Mutating a minibinder against ZapA

The target is cell division protein ZapA from Membranihabitans.

Target sequence: MSDRDTKSLKVVIGGVNIPVKVHESEADQIHDISAKINTTLKDIQIRYPDKKLEEALAMTVLSLMVQKETETQVFPGEDELMDSFDQVDDLLDKLLQ

Starting binder sequence: SVEEADRELAKEIVEIAKKHESEIQRILLIAYAMVSYPSKLEGHPGLSKKEQERRYNALFEEVEKELN

Here is the predicted structure of the unmutated complex.
Amino acid sequence: MSDRDTKSLKVVIGGVNIPVKVHESEADQIHDISAKINTTLKDIQIRYPDKKLEEALAMTVLSLMVQKETETQVFPGEDELMDSFDQVDDLLDKLLQ
Amino acid sequence: SVEEADRELAKEIVEIAKKHESEIQRILLIAYAMVSYPSKLEGHPGLSKKEQERRYNALFEEVEKELN
Repeated sequence: MSDRDTKSLKVVIGGVNIPVKVHESEADQIHDISAKINTTLKDIQIRYPDKKLEEALAMTVLSLMVQKETETQVFPGEDELMDSFDQVDDLLDKLLQ
Repeated sequence: SVEEADRELAKEIVEIAKKHESEIQRILLIAYAMVSYPSKLEGHPGLSKKEQERRYNALFEEVEKELN
């Protein structure tokens, strides 16, 4: 099916609105996903109150990846994800020179 | 133009996110980009808080368009 089966949603992550596009069948999962992200992020912010939001979010990614590995499943694409975070940093630094 | 730069930034952010099949990974990448942008703008001389908010909102709209 084409894009007409997808929905544009706004998800709140760390108090910030994030635009996402998901299939209609996944809309309920998005709320569960955002809740897990925000719960992990809040715990990190309590433990490390001096971290900027973007740093705490990067730490949230690492925490979720560690949780995945304890399930005895391989977490494919971990190196690619870290490369993508570096690409975003480089992109933003370049455009704000 | 500033609008053209924001449009190109949004395209690149979405292209990076789309490389990943996991929804949680895509959401985290977009969230990281959207959160990092205001933080980097705060360090930019000459931008008021009001202009920083305007730039964030403009980027939000362009990312939303690229996702559609």

All structures and effects described here come from a structure prediction model, and no binding was measured.

The first mutant of the binder, I16->L/A31->E/Y32->L, comes out behind the starting design in the prediction. The model cannot place it reliably. Originally, binder I16 lies against target S84, Q87 and V88, A31 against target I13 and I18, and Y32 against target F85 and V88, with a hydrogen bond to D89. A charge between two isoleucines is a plausible culprit, though the mutations are not tested separately.

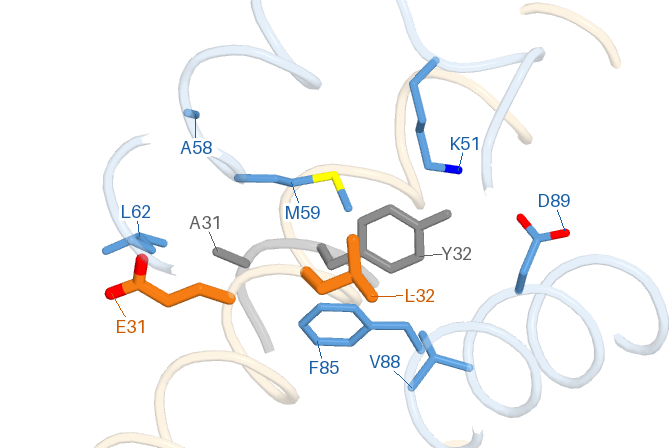
Y32->L and A31->E near target F85, V88 and D89, with old side chains gray, new ones orange and target residues blue. Dashes in these pictures mark polar contacts in a single prediction; the text goes by what most predictions agree on, which may be fewer bonds.

L28->I is level with the start by the score. In the binder's second helix, leucine touches target I37 and V61, while isoleucine keeps V61 and trades I37 for L81 and F85. This greasy patch seems to accept either shape. The start remains the current lead.

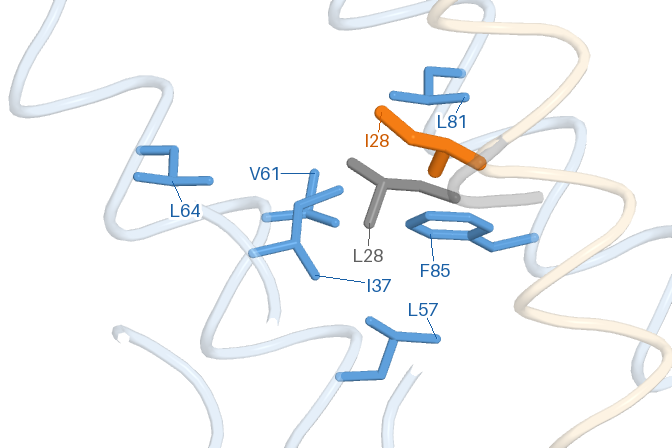
L28->I among target I37, V61, L81 and F85.

L28->K/A31->V/H44->L is disfavored by the calculation, and its position on the target is uncertain. Lysine brings a charge to the patch around target I37 and V61, and valine may crowd target I13 and I18. Binder H44, in a loop, only grazes target L96 to begin with.

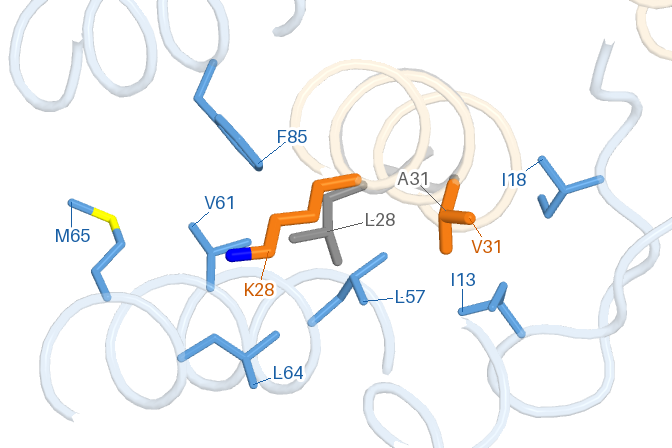
L28->K and A31->V laid onto the earlier pose, near target I13, I18 and V61.

L67->K is predicted to be harmful, leaving no dependable model of the complex. Near the end of the binder's third helix, L67 rests on the target strand at P19, V20 and K21, with a backbone hydrogen bond to K21. A lysine there may be repelled by that target lysine.

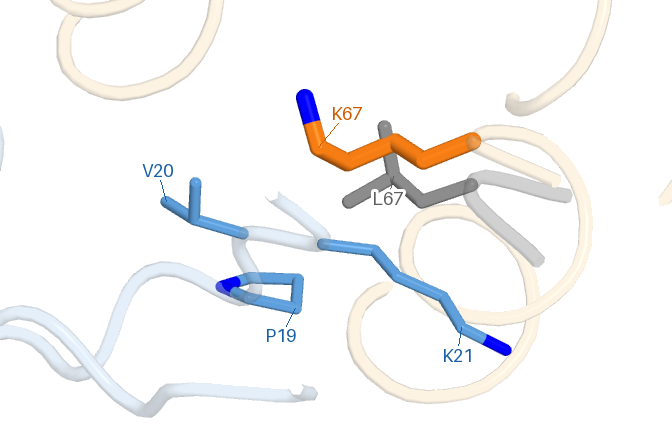
L67->K beside target P19, V20 and K21.

E23->K/V35->Q/F60->L is inferior by the score, again without a convincing placement. Binder E23 sits near the like charge of target E26, so lysine looks reasonable on paper. But glutamine puts a polar group where binder V35 meets target V16, L53 and E54, and leucine removes a ring lying along target K10 and N17 to P19.

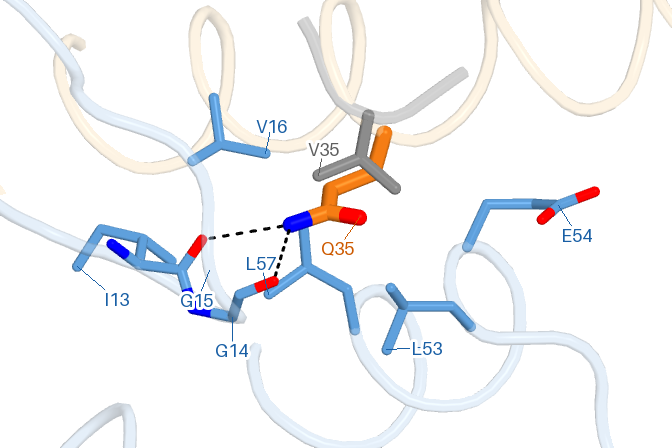
V35->Q near target V16, L53 and E54.

I27->K/L41->N/L67->Y also comes out behind, with the model unsure how it docks. Binder I27 touches target V20, L41 brushes target L96, and L67 rests on the target strand. All become more polar, which may suit these nonpolar neighbors poorly, but no single mutation can be blamed.

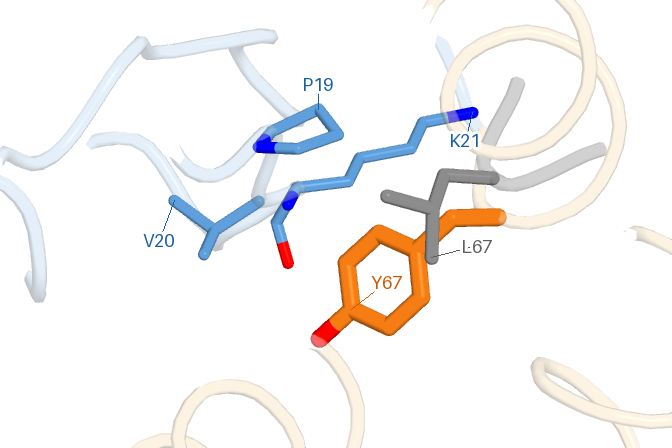
L67->Y laid onto the earlier pose, beside target P19, V20 and K21.

S39->A/F60->L is predicted to be harmless, though no gain, so the start stays. Alanine gives up the serine's hydrogen bond to target E54 but still touches it. Leucine keeps only target P19 of the ring's partners, while binder K40 and E64 gain salt bridges to target D89 and K10. Neither the hydrogen bond nor the ring appears essential.

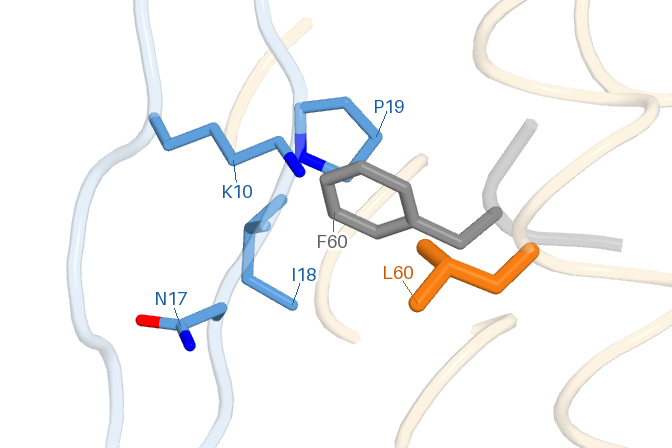
F60->L along target K10, N17, I18 and P19.

Y32->D/S39->E/Y56->V is disfavored, and no trustworthy complex emerges. It puts acids where binder Y32 and S39 hydrogen-bond to target D89 and E54, so repulsion is a likely explanation. It also removes binder Y56, which touches target V16 and bonds to the backbone of N17.

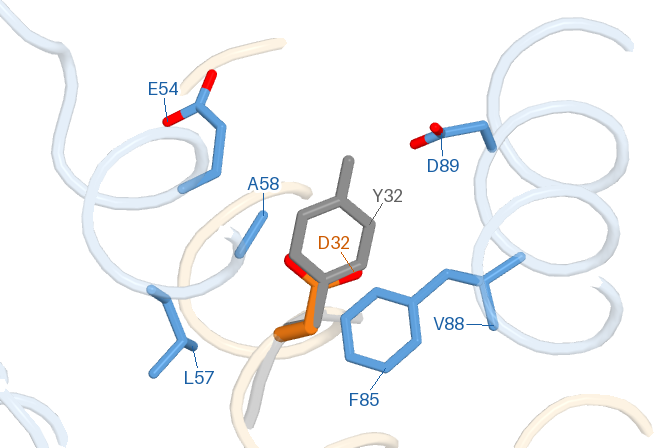
Y32->D laid onto the earlier pose, near target E54, F85 and D89.

I27->Y/Y32->M/K40->R ties with the current lead and is not kept. Tyrosine 27 spreads from target V20 to V11, I13, I18, I30 and I33, and hydrogen-bonds to S34. Methionine 32 loses the bond to target D89 and settles against L57, A58 and F85. Arginine 40 pairs with target D89 as well as D93. Gains and losses may cancel.

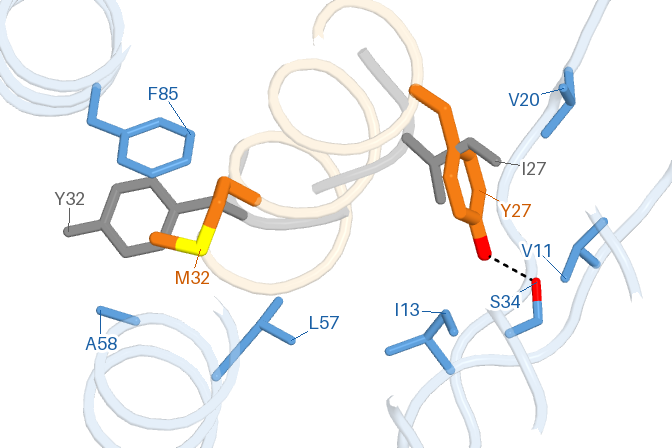
I27->Y and Y32->M among target V11, I13, V20, S34, L57 and F85.

Q25->E/S36->A is superior by the score and becomes the current lead. Local contacts explain little: binder position 25 still touches target L81, and position 36 still only skims target E54 and L92. Elsewhere, binder K40 and E64 gain salt bridges to target D89 and K10, but those also appeared with S39->A/F60->L without a benefit. Alanine's preference for helices may contribute.

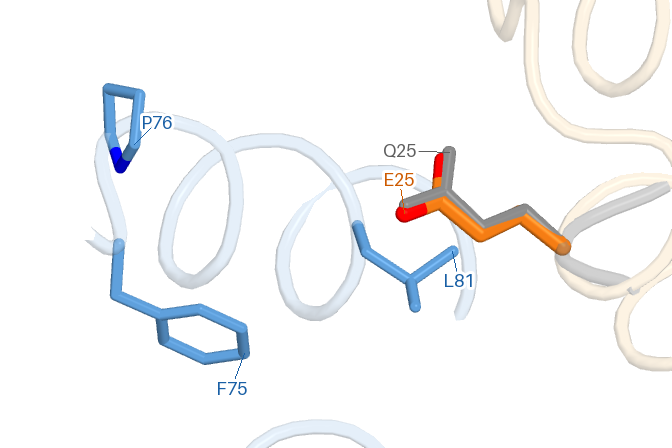
Q25->E near target F75, P76 and L81.

A33->V makes no real difference to the prediction and is left behind. Alanine, in the binder's second helix, hardly reaches target V88 and L92. Valine makes proper contact with V88, so there seems to be room here but little reward for filling it.

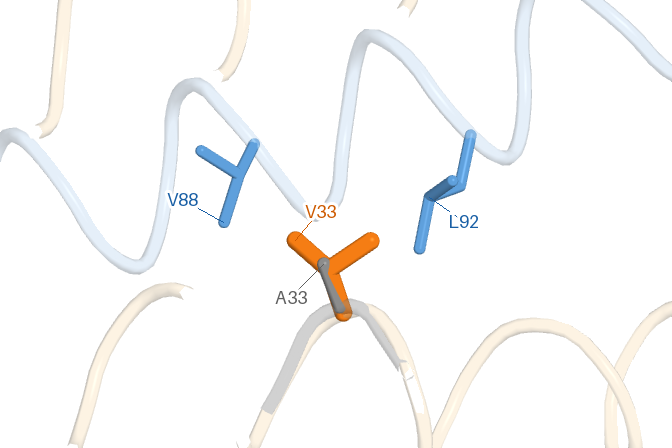
A33->V facing target V88 and L92.

S22->E is strongly disfavored by the calculation, which finds no reliable arrangement for it. Binder S22 only grazes target K68, and an acid beside a lysine would seem welcome, so the contacts do not explain this. The serine lies in the loop just before the second helix and may help start that helix.

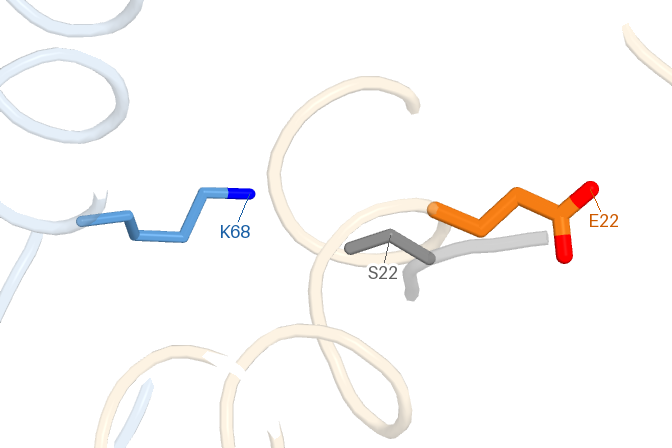
S22->E near target K68.

E23->S comes out ahead and is carried forward. The glutamate, early in the binder's second helix, sits close to target E26, and serine replaces that pairing of like charges with a hydrogen bond. Relief of repulsion is the natural reading. Binder E25 and L28 also pick up target F75, while binder L67 drifts off target P19.

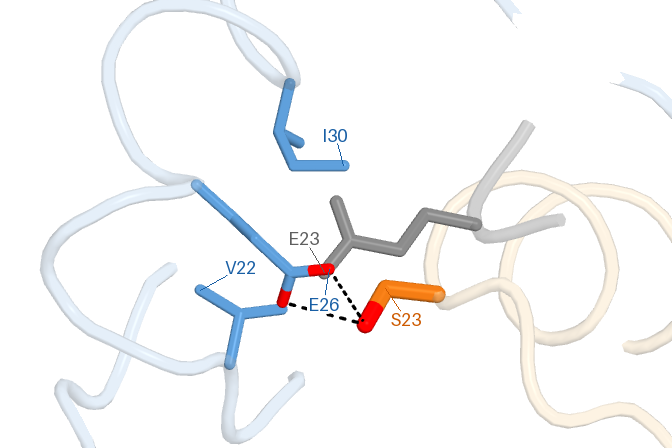
E23->S near target V22, E26 and I30.

L67->F is inferior to the new lead by the score. Leucine now only brushes target P19, whereas phenylalanine covers P19, V20 and K21 and restores the backbone hydrogen bond to K21. Binder I24 loses target I37, but the contacts offer no clear reason for the decline. More contact is not automatically better.

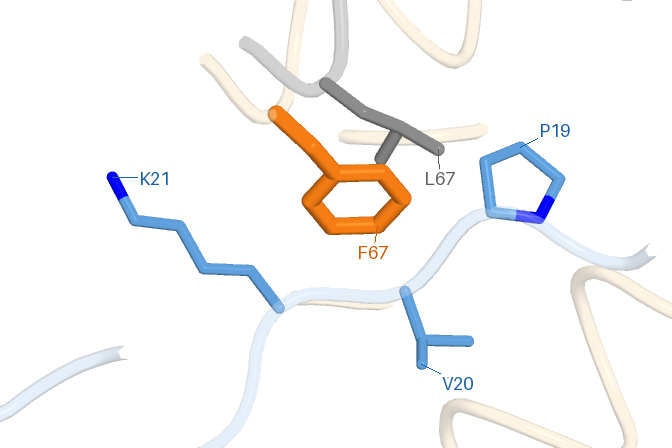
L67->F against target P19, V20 and K21.

L9->R/E64->R is predicted to be harmful. In the binder's first helix, L9 lies on target L91, L92 and L95. Arginine loses L92 and meets target K94, a like charge. Arginine 64 still touches target P19, but in a spot where glutamate earlier paired with target K10. Either added positive charge could be unwelcome.

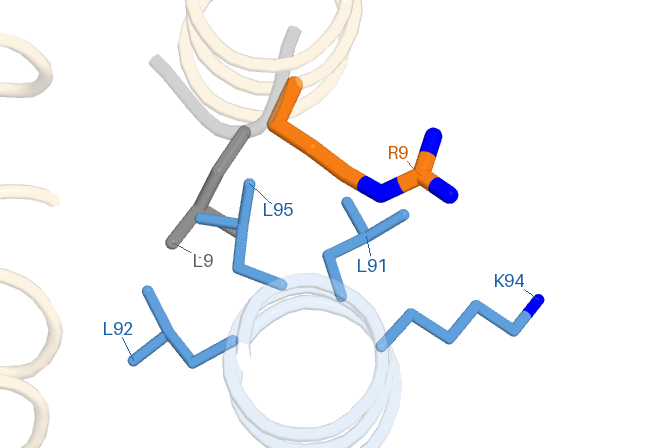
L9->R beside target L91, L92, K94 and L95.

L9->V/K40->D falls far behind in the prediction, with no credible docking. Valine shortens the side chain facing target L91, L92 and L95. The likelier cause is the aspartate: binder K40 forms salt bridges with target D89 and D93, and reversing its charge would turn attraction into repulsion.

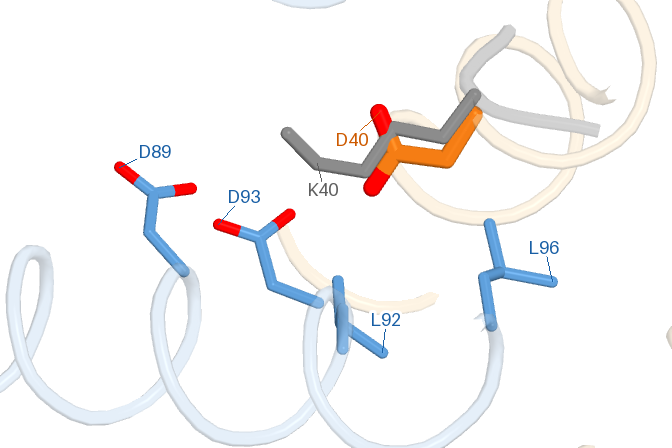
K40->D near target D89, L92, D93 and L96.

V35->M is favored by the calculation and takes over as the current lead. Valine, in the binder's second helix, touches target L53 and E54. Methionine keeps those and extends to target I13, V16 and L57. Its long, flexible, nonpolar chain seems to fill the space between the target's strands and helix.

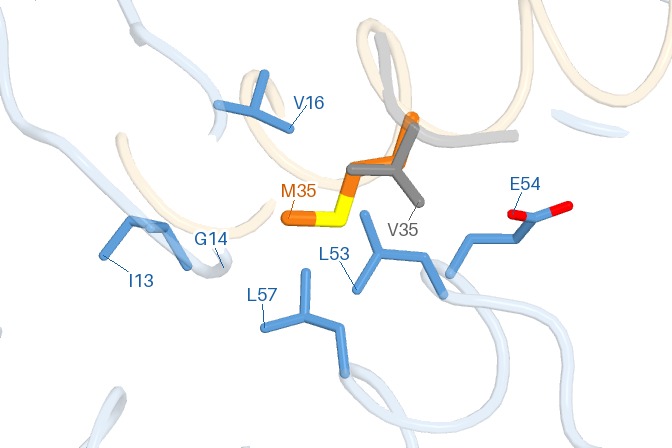
V35->M among target I13, V16, L53, E54 and L57.

L9->A/I27->L/Y32->F is predicted to be helpful and is kept. Alanine 9 retains only target L95, while binder I13 moves onto target L91. Leucine 27 keeps target V20 and exchanges I30 for V11, I13 and I18. Phenylalanine 32 stays against target E54, F85, V88 and D89, without the hydrogen bond or the contact with L57. Better nonpolar packing may be responsible, but the credit cannot be divided.

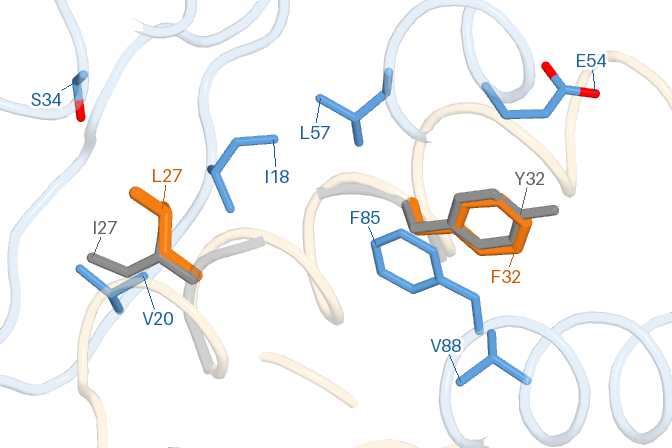
Y32->F and I27->L among target I18, V20, E54, F85 and V88.

That mutant is the best overall, far ahead of the start in the prediction and with a confidently modelled interface. It carries L9->A/E23->S/Q25->E/I27->L/Y32->F/V35->M/S36->A.

Final binder sequence: SVEEADREAAKEIVEIAKKHESSIERLLLIAFAMMAYPSKLEGHPGLSKKEQERRYNALFEEVEKELN

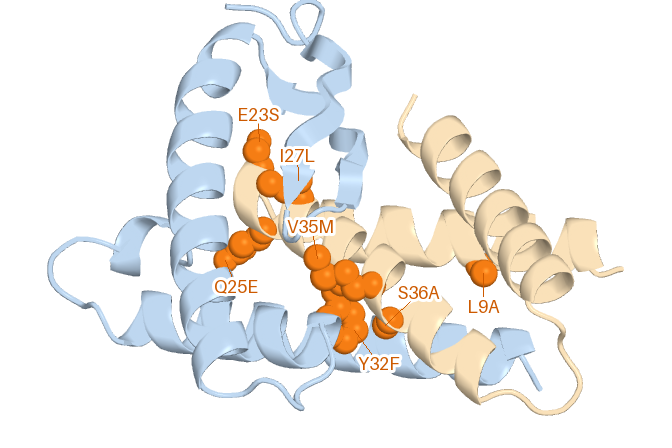
The final complex, target pale blue and binder pale orange, with side chains that differ from the start as orange spheres.

Against ZapA, the predictions favor a binder whose second helix presents a broad nonpolar face. Leucine 27 and a small alanine 31 meet the target strands around I13 and I18. Leucine or isoleucine suits position 28 near target V61 and F85, phenylalanine 32 covers target F85 and V88, and methionine 35 reaches target V16 and L57. The binder's first helix adds contacts along target S84 to L95, though position 9 can be small.

At the edges, the calculation prefers a positive residue at binder position 40 for target D89 and D93, serine over glutamate at 23 beside target E26, and the original serine 22 and leucine 67. It argues against like charges facing each other, and every mutant with a charge at binder position 27, 28, 31 or 32 fares worse, though always alongside other mutations. Extra bulk at 33 or 67 brings no predicted gain.